Engineer: The target is a HAD-superfamily hydrolase, subfamily IA, variant 3, from Cyanophyceae: MTAGLLFDMDGVIVDSEPIHARAGAIALQRCHLSLDLAPISLQFKGRTDRDMFEYLVQHQTDTPPAEQPLLVQRLIEEKAKAFGELLAEVPLVPGVLEFLAASRQRFSALAVTTSAIRRDQAQIFQRFDLHRWFDAVITAEDIQRAKPDPEPYLKTAAAVGLDPALCWVIEDSTHGIRAAKGAGCFAVGLTTAFTAEELRHAGADVVVDSFAELAALLFARASRSDNLPV

The starting nanobody, numbered sequentially along its chain, is: QVQLVESGGGLVQPGGSLRLSCAASGIIGDILFAGWYRQAPGKQRELVARSIPDDDTYYADSVKGRFTISRDNDKSTVYLQMNSLKPEDTAVYYCNILLLDRRTGEIIHSWGQGTQVTVSS

Backbone model:
């Protein structure tokens, strides 16, 4: 067996962007900031909360530089609390569980590579019983350089003992696609946040609109050239 | 074990043509993906053309209309016909194949070793 499948979490396994947006807004309110994350949310899709809040505090507040690290840390903490309060509202991406079941016996490894913090990742995994599917999980705490740097996918491939060139990455963000391609992985773009053209421009090798489409490509029939209808 | 043997690279004048081939042997299976990639000096490897089941093909914008991917299923061979070549097409070209092994149900991923294409000015 010579193939690995590496999943992003937010926008790929769980449809969590609306909940992250609400949690971020709550964090800003609790820190007494009247700011809107919507204008920068897509710019930071696939990156960490620290990267986003550092940018926000630096460019959209008048906070003195010496005080910025403390405010960023408080925003991260308040967002994590708010996300936990809203966790029950986070749905799975349609078709993902069926796709995981089909993949488990056909790929030598399944893993998760997320820019989310471990607290959020662990809560999602517990709610949906996801640990049974995956051989490794890399979170924000495991890396020094976030997506689009290749480090997250390099570490994930190493954690499952595979050459990155034999790994397929499933991503929904341009930063994540660039990270996957920088690591030497094969990249599947899922159009939950970006258009097919944007994902291909970032380097996606295949673009699909759903797990059903991806499953049809990978698993629909054993003998497609000679095949029967499904 | 799948073995990929690439051939057909070389030196060509601008406006010329080359035909790359990639022969897959050693496993009886269904080709789920066949792709040609290229890597120019100092750049990342990029997808040039792909073919998946049901004759779904894709071409990068930079090669669309000039390059054609095709298969010969009887020979387990994938081709890239490259016409109207430009200096910007200079790169190492790699073939990539994803197979479903009919006997085991396992997915096997393999890369060619690369073949140099040089378009001189």
């Amino acid at each position: 067996m010579t193939a690995g499948l590496l999943f992003d979490m937010d926008g790929v396994i769980v449809d969590s962007e609306p909940i992250h947006a609400r949690a971020g807004a709550i964090a800003l309110q609790r820190c007494h900031l009247s700011l809107d994350l919507a204008p920068i949310s897509l710019q930071f899709k696939g990156r960490t909360d620290r990267d986003m809040f550092e940018y926000l505090v630096q460019h959209q507040t008048d906070t003195p530089p010496a005080e910025q690290p403390l405010l960023v840390q408080r925003l991260i903490e308040e967002k994590a609390k708010a996300f936990g309060e809203l966790l029950a509202e986070v749905p799975l991406v349609p078709g993902v569980l069926e796709f995981l079941a089909a993949s488990r016996q056909r790929f030598s490894a399944l893993a998760v590579t997320t820019s989310a913090i471990r607290r959020d990742q662990a809560q999602i995994f517990q709610r949906f019983d996801l640990h049974r599917w995956f051989d490794a999980v890399i979170t924000a705490e495991d890396i020094q350089r976030a997506k689009p740097d290749p480090e997250p996918y390099l570490k994930t491939a190493a954690a499952v003992g595979l050459d990155p060139a034999l790994c397929w990455v499933i991503e929904d963000s341009t930063h994540g696609i660039r990270a996957a391609k920088g690591a030497g992985c094969f990249a599947v773009g899922l159009t939950t946040a970006f258009t097919a053209e944007e994902l291909r421009h970032a380097g996606a090798d295949v673009v699909v609109d759903s797990f059903a489409e991806l499953a049809a490509l990978l698993f629909a029939r054993a003998s497609r050239s000679d095949n029967l209808p499904v | 074990q799948v073995q990929l043997v690439e051939s057909g690279g070389g030196l060509v004048q601008p406006g010329g043509s080359l035909r790359l081939s990639c022969a897959a042997s050693g496993i009886i299976g269904d080709i789920l993906f066949a792709g040609w990639y290229r890597q120019a000096p100092g750049k990342q490897r990029e997808l040039v053309a792909r073919s998946i089941p049901d004759d779904d093909t894709y071409y990068a914008d930079s090669v669309k209309g000039r390059f054609t991917i095709s298969r010969d299923n009887d020979k387990s061979t994938v081709y890239l016909q490259m016409n109207s070549l430009k200096p910007e097409d200079t790169a190492v070209y790699y073939c990539n194949i994803l197979l479903l092994d009919r006997r085991t149900g396992e997915i096997i991923h393999s890369w060619g070793q690369g073949t140099q294409v040089t378009v001189s000015s």

Analyst: Every structure and binding effect here is inferred by computation, not observed.

Engineer: The first step is L100→I in CDR3, where the leucine grazes the target's R106, R221 and A222. Is the variant predicted to bind more or less avidly?

Analyst: Less avidly. No reliable pose emerges. Isoleucine branches closer to the backbone and may suit the loop poorly, but such faint contacts explain little.

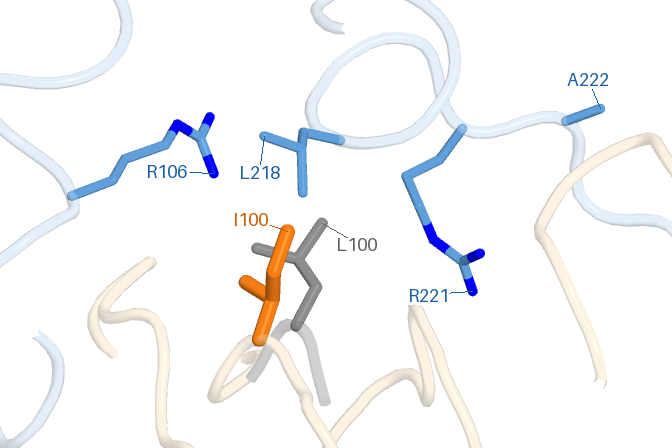
L100→I near the target's R106, L218, R221 and A222, with the old side chain gray, the new one orange and target residues blue. Throughout, dashed lines are the polar contacts of just the one model drawn; the text counts only contacts that most of the models share.

Engineer: Back on the starting design, F33 in CDR1 rests against the target's F186 and V206, and I52 in CDR2 against its L217. After F33→Q with I52→D, is predicted binding up, down or flat?

Analyst: Down. The binder's placement becomes uncertain. Both mutations put polar groups against nonpolar surface, which is probably costly, though their effects can't be separated.

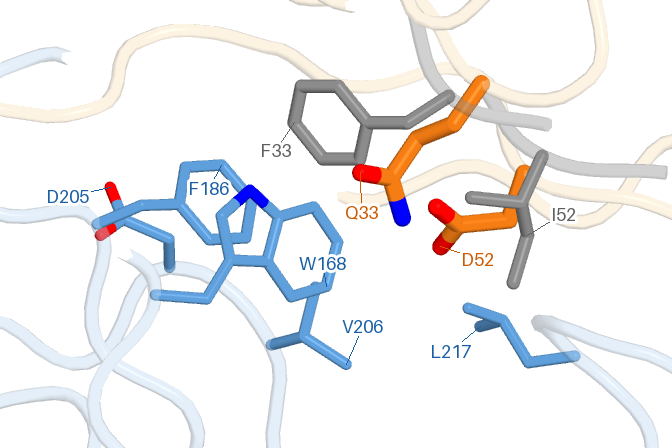
F33→Q and I52→D, overlaid on the earlier pose, with the target's W168, F186, D205, V206 and L217.

Engineer: P53 in CDR2 has no consistent target contact. Which way, if any, would P53→S move predicted binding?

Analyst: Downward, with no dependable pose. Contacts don't explain this, but proline restricts the backbone and may hold the loop in shape.

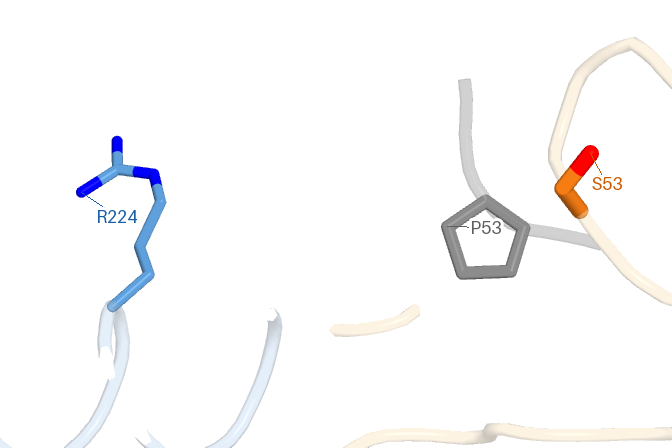
P53→S with the target's R224.

Engineer: In CDR3, H109 lies against the target's L166 and W168, and hydrogen-bonds to W168 and, through its backbone, to T2. If the binder carried H109→Y plus L100→M, at that lightly touching leucine, would predicted binding strengthen?

Analyst: Yes, and this becomes the baseline. Y109 keeps the packing without those hydrogen bonds, while M100 reaches the target's F219. The pose shifts: the binder's R50 gains a salt bridge to target D205, its Y37 loses a hydrogen bond to D205, and its L32 leaves target L218. Better nonpolar packing may be responsible, but neither mutation can be credited alone.

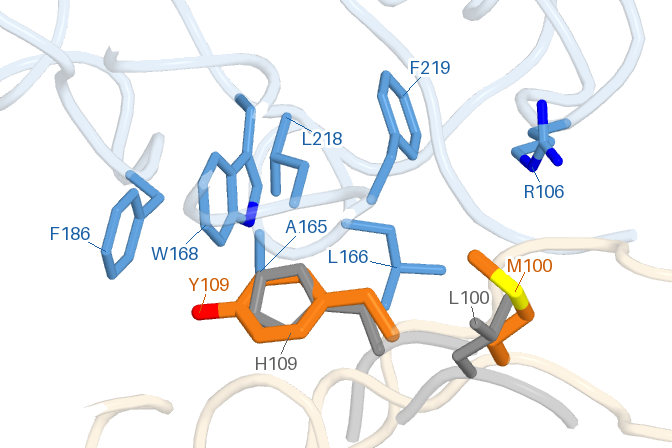
H109→Y and L100→M with the target's R106, A165, L166, W168, F186, L218 and F219.

Engineer: The binder's I107 sits against the target's R106 and F107 and forms a backbone-to-backbone hydrogen bond with R106. Does I107→W, together with Y109→S at the L166 and W168 contact, bind more or less avidly in the model?

Analyst: Much less avidly. The pose is unresolved. Tryptophan may crowd its site, while serine gives up a whole ring's packing, and either could suffice.

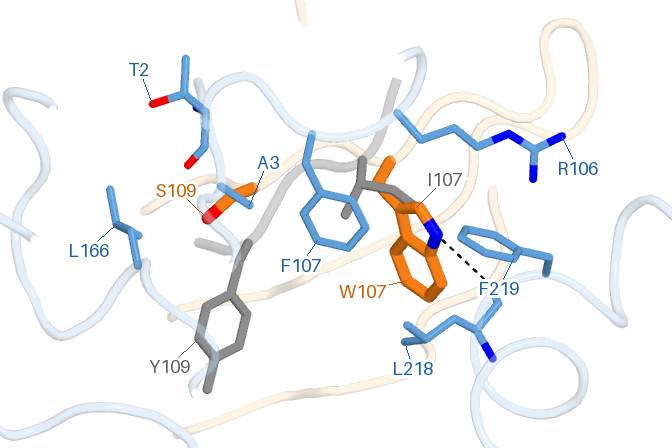
I107→W and Y109→S with the target's T2, A3, R106, F107, L166, L218 and F219.

Engineer: L98 in CDR3 leans on the target's W168. Up, down or flat for predicted binding after L98→V?

Analyst: Sharply down, without a trustworthy pose. Valine is still hydrophobic but shorter, so it may fail to reach the tryptophan.

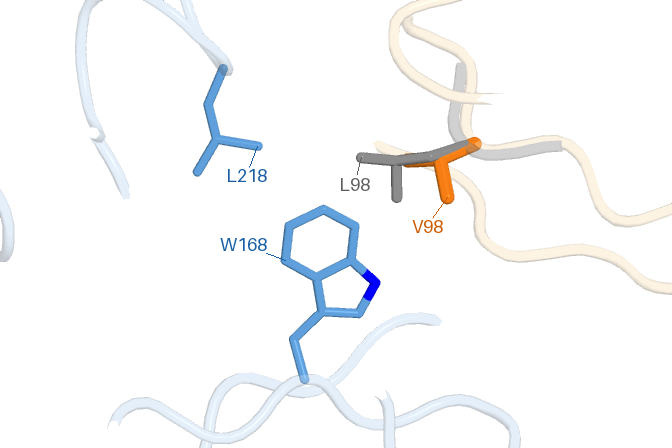
L98→V, overlaid on the earlier pose, with the target's W168 and L218.

Engineer: The baseline's Y109 covers the target's L166 and W168. In what direction would Y109→F move predicted binding?

Analyst: Steeply downward. No convincing pose remains, although only a hydroxyl is removed. That group has no identified hydrogen bond to the target, so the contacts leave this unexplained.

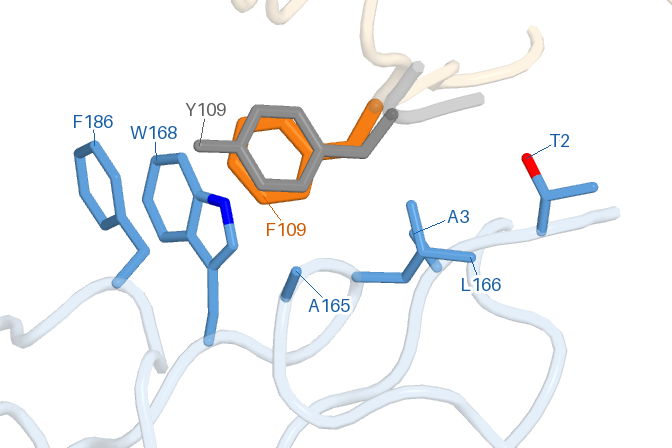
Y109→F with the target's T2, A3, A165, L166, W168 and F186.

Engineer: In this baseline, the binder's P53 just brushes the target's L217. Would P53→Y be expected to strengthen binding?

Analyst: No, it would weaken greatly, and the model can't place the binder reliably. As with serine, losing proline's backbone constraint is a plausible cause, and the bulk may add to it.

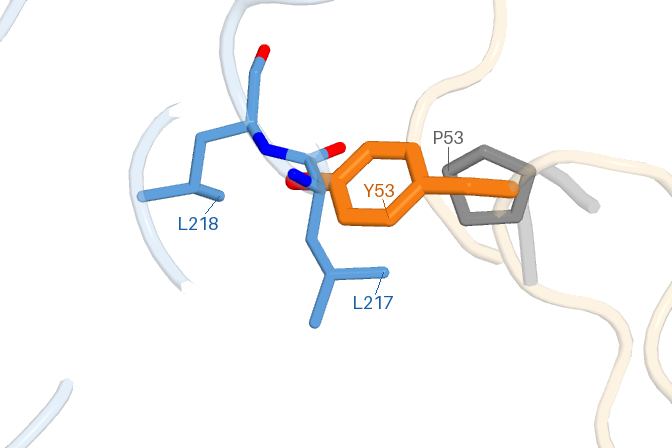
P53→Y, overlaid on the earlier pose, with the target's L217 and L218.

Engineer: In CDR1, D30 packs against the target's R221 and forms a salt bridge with it, while F33 now meets the target's W168, F186, V206 and L217. Is D30→N with F33→M predicted to bind more or less avidly?

Analyst: Far less avidly, with the pose left in doubt. Asparagine removes the charge, and methionine replaces a broad ring with a flexible chain. Either loss could be to blame.

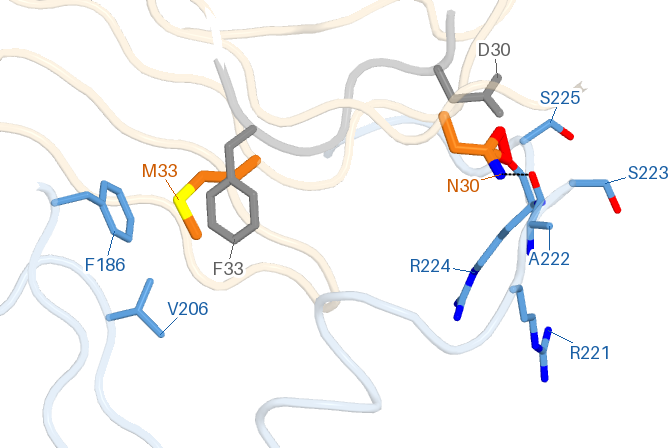
D30→N and F33→M with the target's F186, V206, R221, A222, S223, R224 and S225.

Engineer: Take Y109→M, again at the binder's contact with target L166 and W168. Is predicted binding up, down or flat?

Analyst: Far down, and no clear pose forms. Given the phenylalanine result too, hydrophobicity alone seems insufficient. Tyrosine's particular shape and polar tip may both matter.

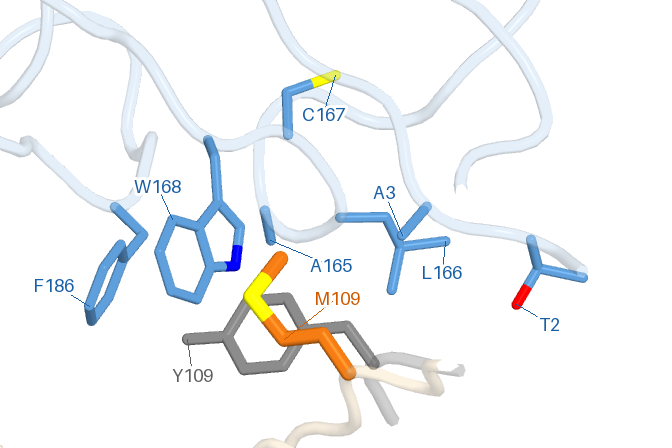
Y109→M with the target's T2, A3, A165, L166, C167, W168 and F186.

Engineer: G105 in CDR3 only skims the target's R106. Which way would G105→D move predicted binding?

Analyst: Upward, so it joins the baseline. D105 forms a salt bridge with the target's R221, and the binder's M100 now packs against that arginine too. A negative charge likely suits a spot near two target arginines.

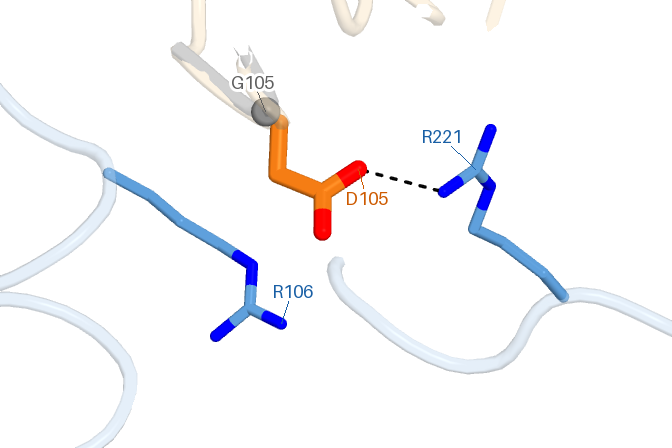
G105→D with the target's R106 and R221.

Engineer: The binder's P53 now sits firmly against the target's L217. With P53→G, would predicted binding get stronger?

Analyst: No, it would be much weaker. Glycine hardly reaches L217. The binder's I52 picks up that contact, but its F33 loses target V206 and L217, and its R50 loses target F186. All three replacements are consistent with proline bracing the loop for its neighbors.

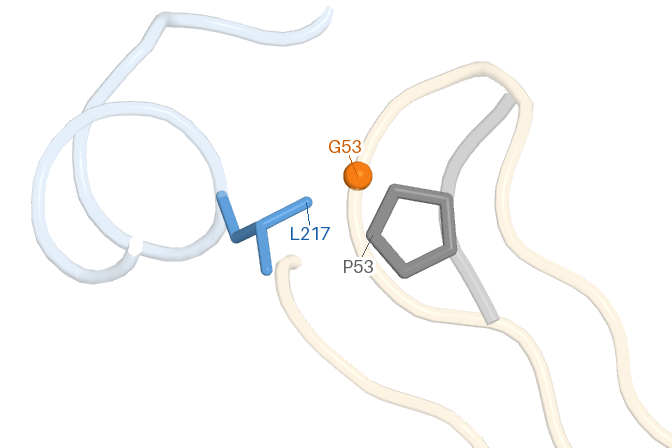
P53→G with the target's L217.

Engineer: R50 in CDR2 packs against the target's F186 and D205, making both a salt bridge to D205 and a hydrogen bond to its backbone. Is R50→L predicted to bind more or less avidly?

Analyst: Much more avidly, making it the new baseline. Leucine keeps only the F186 contact. The pose shifts, the binder's Y37 regains its hydrogen bond to target D205, and its Y58 settles against target R200. A compact nonpolar group probably fits beside F186 better than a long charged one, whose desolvation cost may outweigh its salt bridge.

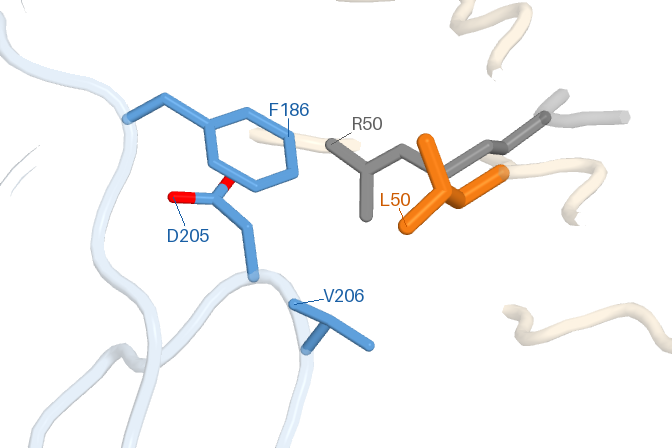
R50→L with the target's F186, D205 and V206.

Engineer: Neither A34 in CDR1 nor I108 in CDR3 touches the target consistently. After A34→G with I108→Y, is predicted binding up, down or flat?

Analyst: Essentially flat, so the baseline stays. G34 still has no steady contact, and Y108 grazes the target's T2. As the pose shifts, the binder's M100 trades target F219 for A222, its L32 loses target L218, and its F33 loses target F186. These changes may roughly cancel.

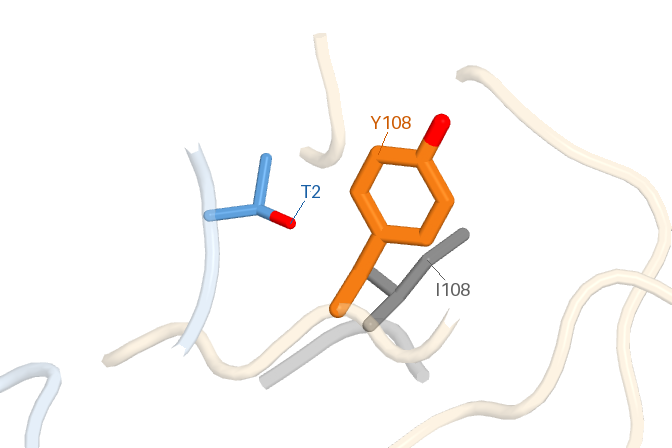
I108→Y with the target's T2.

Engineer: Which design comes out best overall?

Analyst: The one carrying R50→L, L100→M, G105→D and H109→Y. It is predicted to bind far better than the start, with a confidently modelled interface: QVQLVESGGGLVQPGGSLRLSCAASGIIGDILFAGWYRQAPGKQRELVALSIPDDDTYYADSVKGRFTISRDNDKSTVYLQMNSLKPEDTAVYYCNILLMDRRTDEIIYSWGQGTQVTVSS

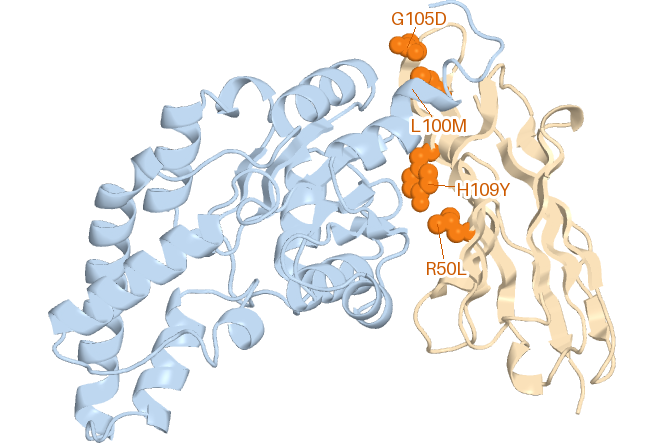
The final complex, with the target pale blue, the binder pale orange and side chains that differ from the start as orange spheres.

Engineer: What does this target want from a binder?

Analyst: The predictions favor nonpolar and aromatic cover over the target's strand residues W168 and F186, its loop residue L166, and its helical L217 to F219. The binder supplies this through L32, F33, L50, P53, L98, M100 and Y109, with I107 against target R106 and F107. The clearest preferences are proline at 53, leucine over valine at 98, tyrosine over phenylalanine or methionine at 109, and leucine over arginine at 50.

Around that patch, they favor an acid at binder position 105, which in the final design pairs with target R106 instead of R221. Hydrogen bonds run from binder Y37 to target D205, from binder W111 to the backbone of target A165, and between the backbones of binder I107 and target R106.

They argue against replacing the proline, trimming side chains that cover W168 and, more tentatively, putting polar groups on the nonpolar patch. Even conservative swaps can be costly, and a salt bridge isn't automatically worth keeping.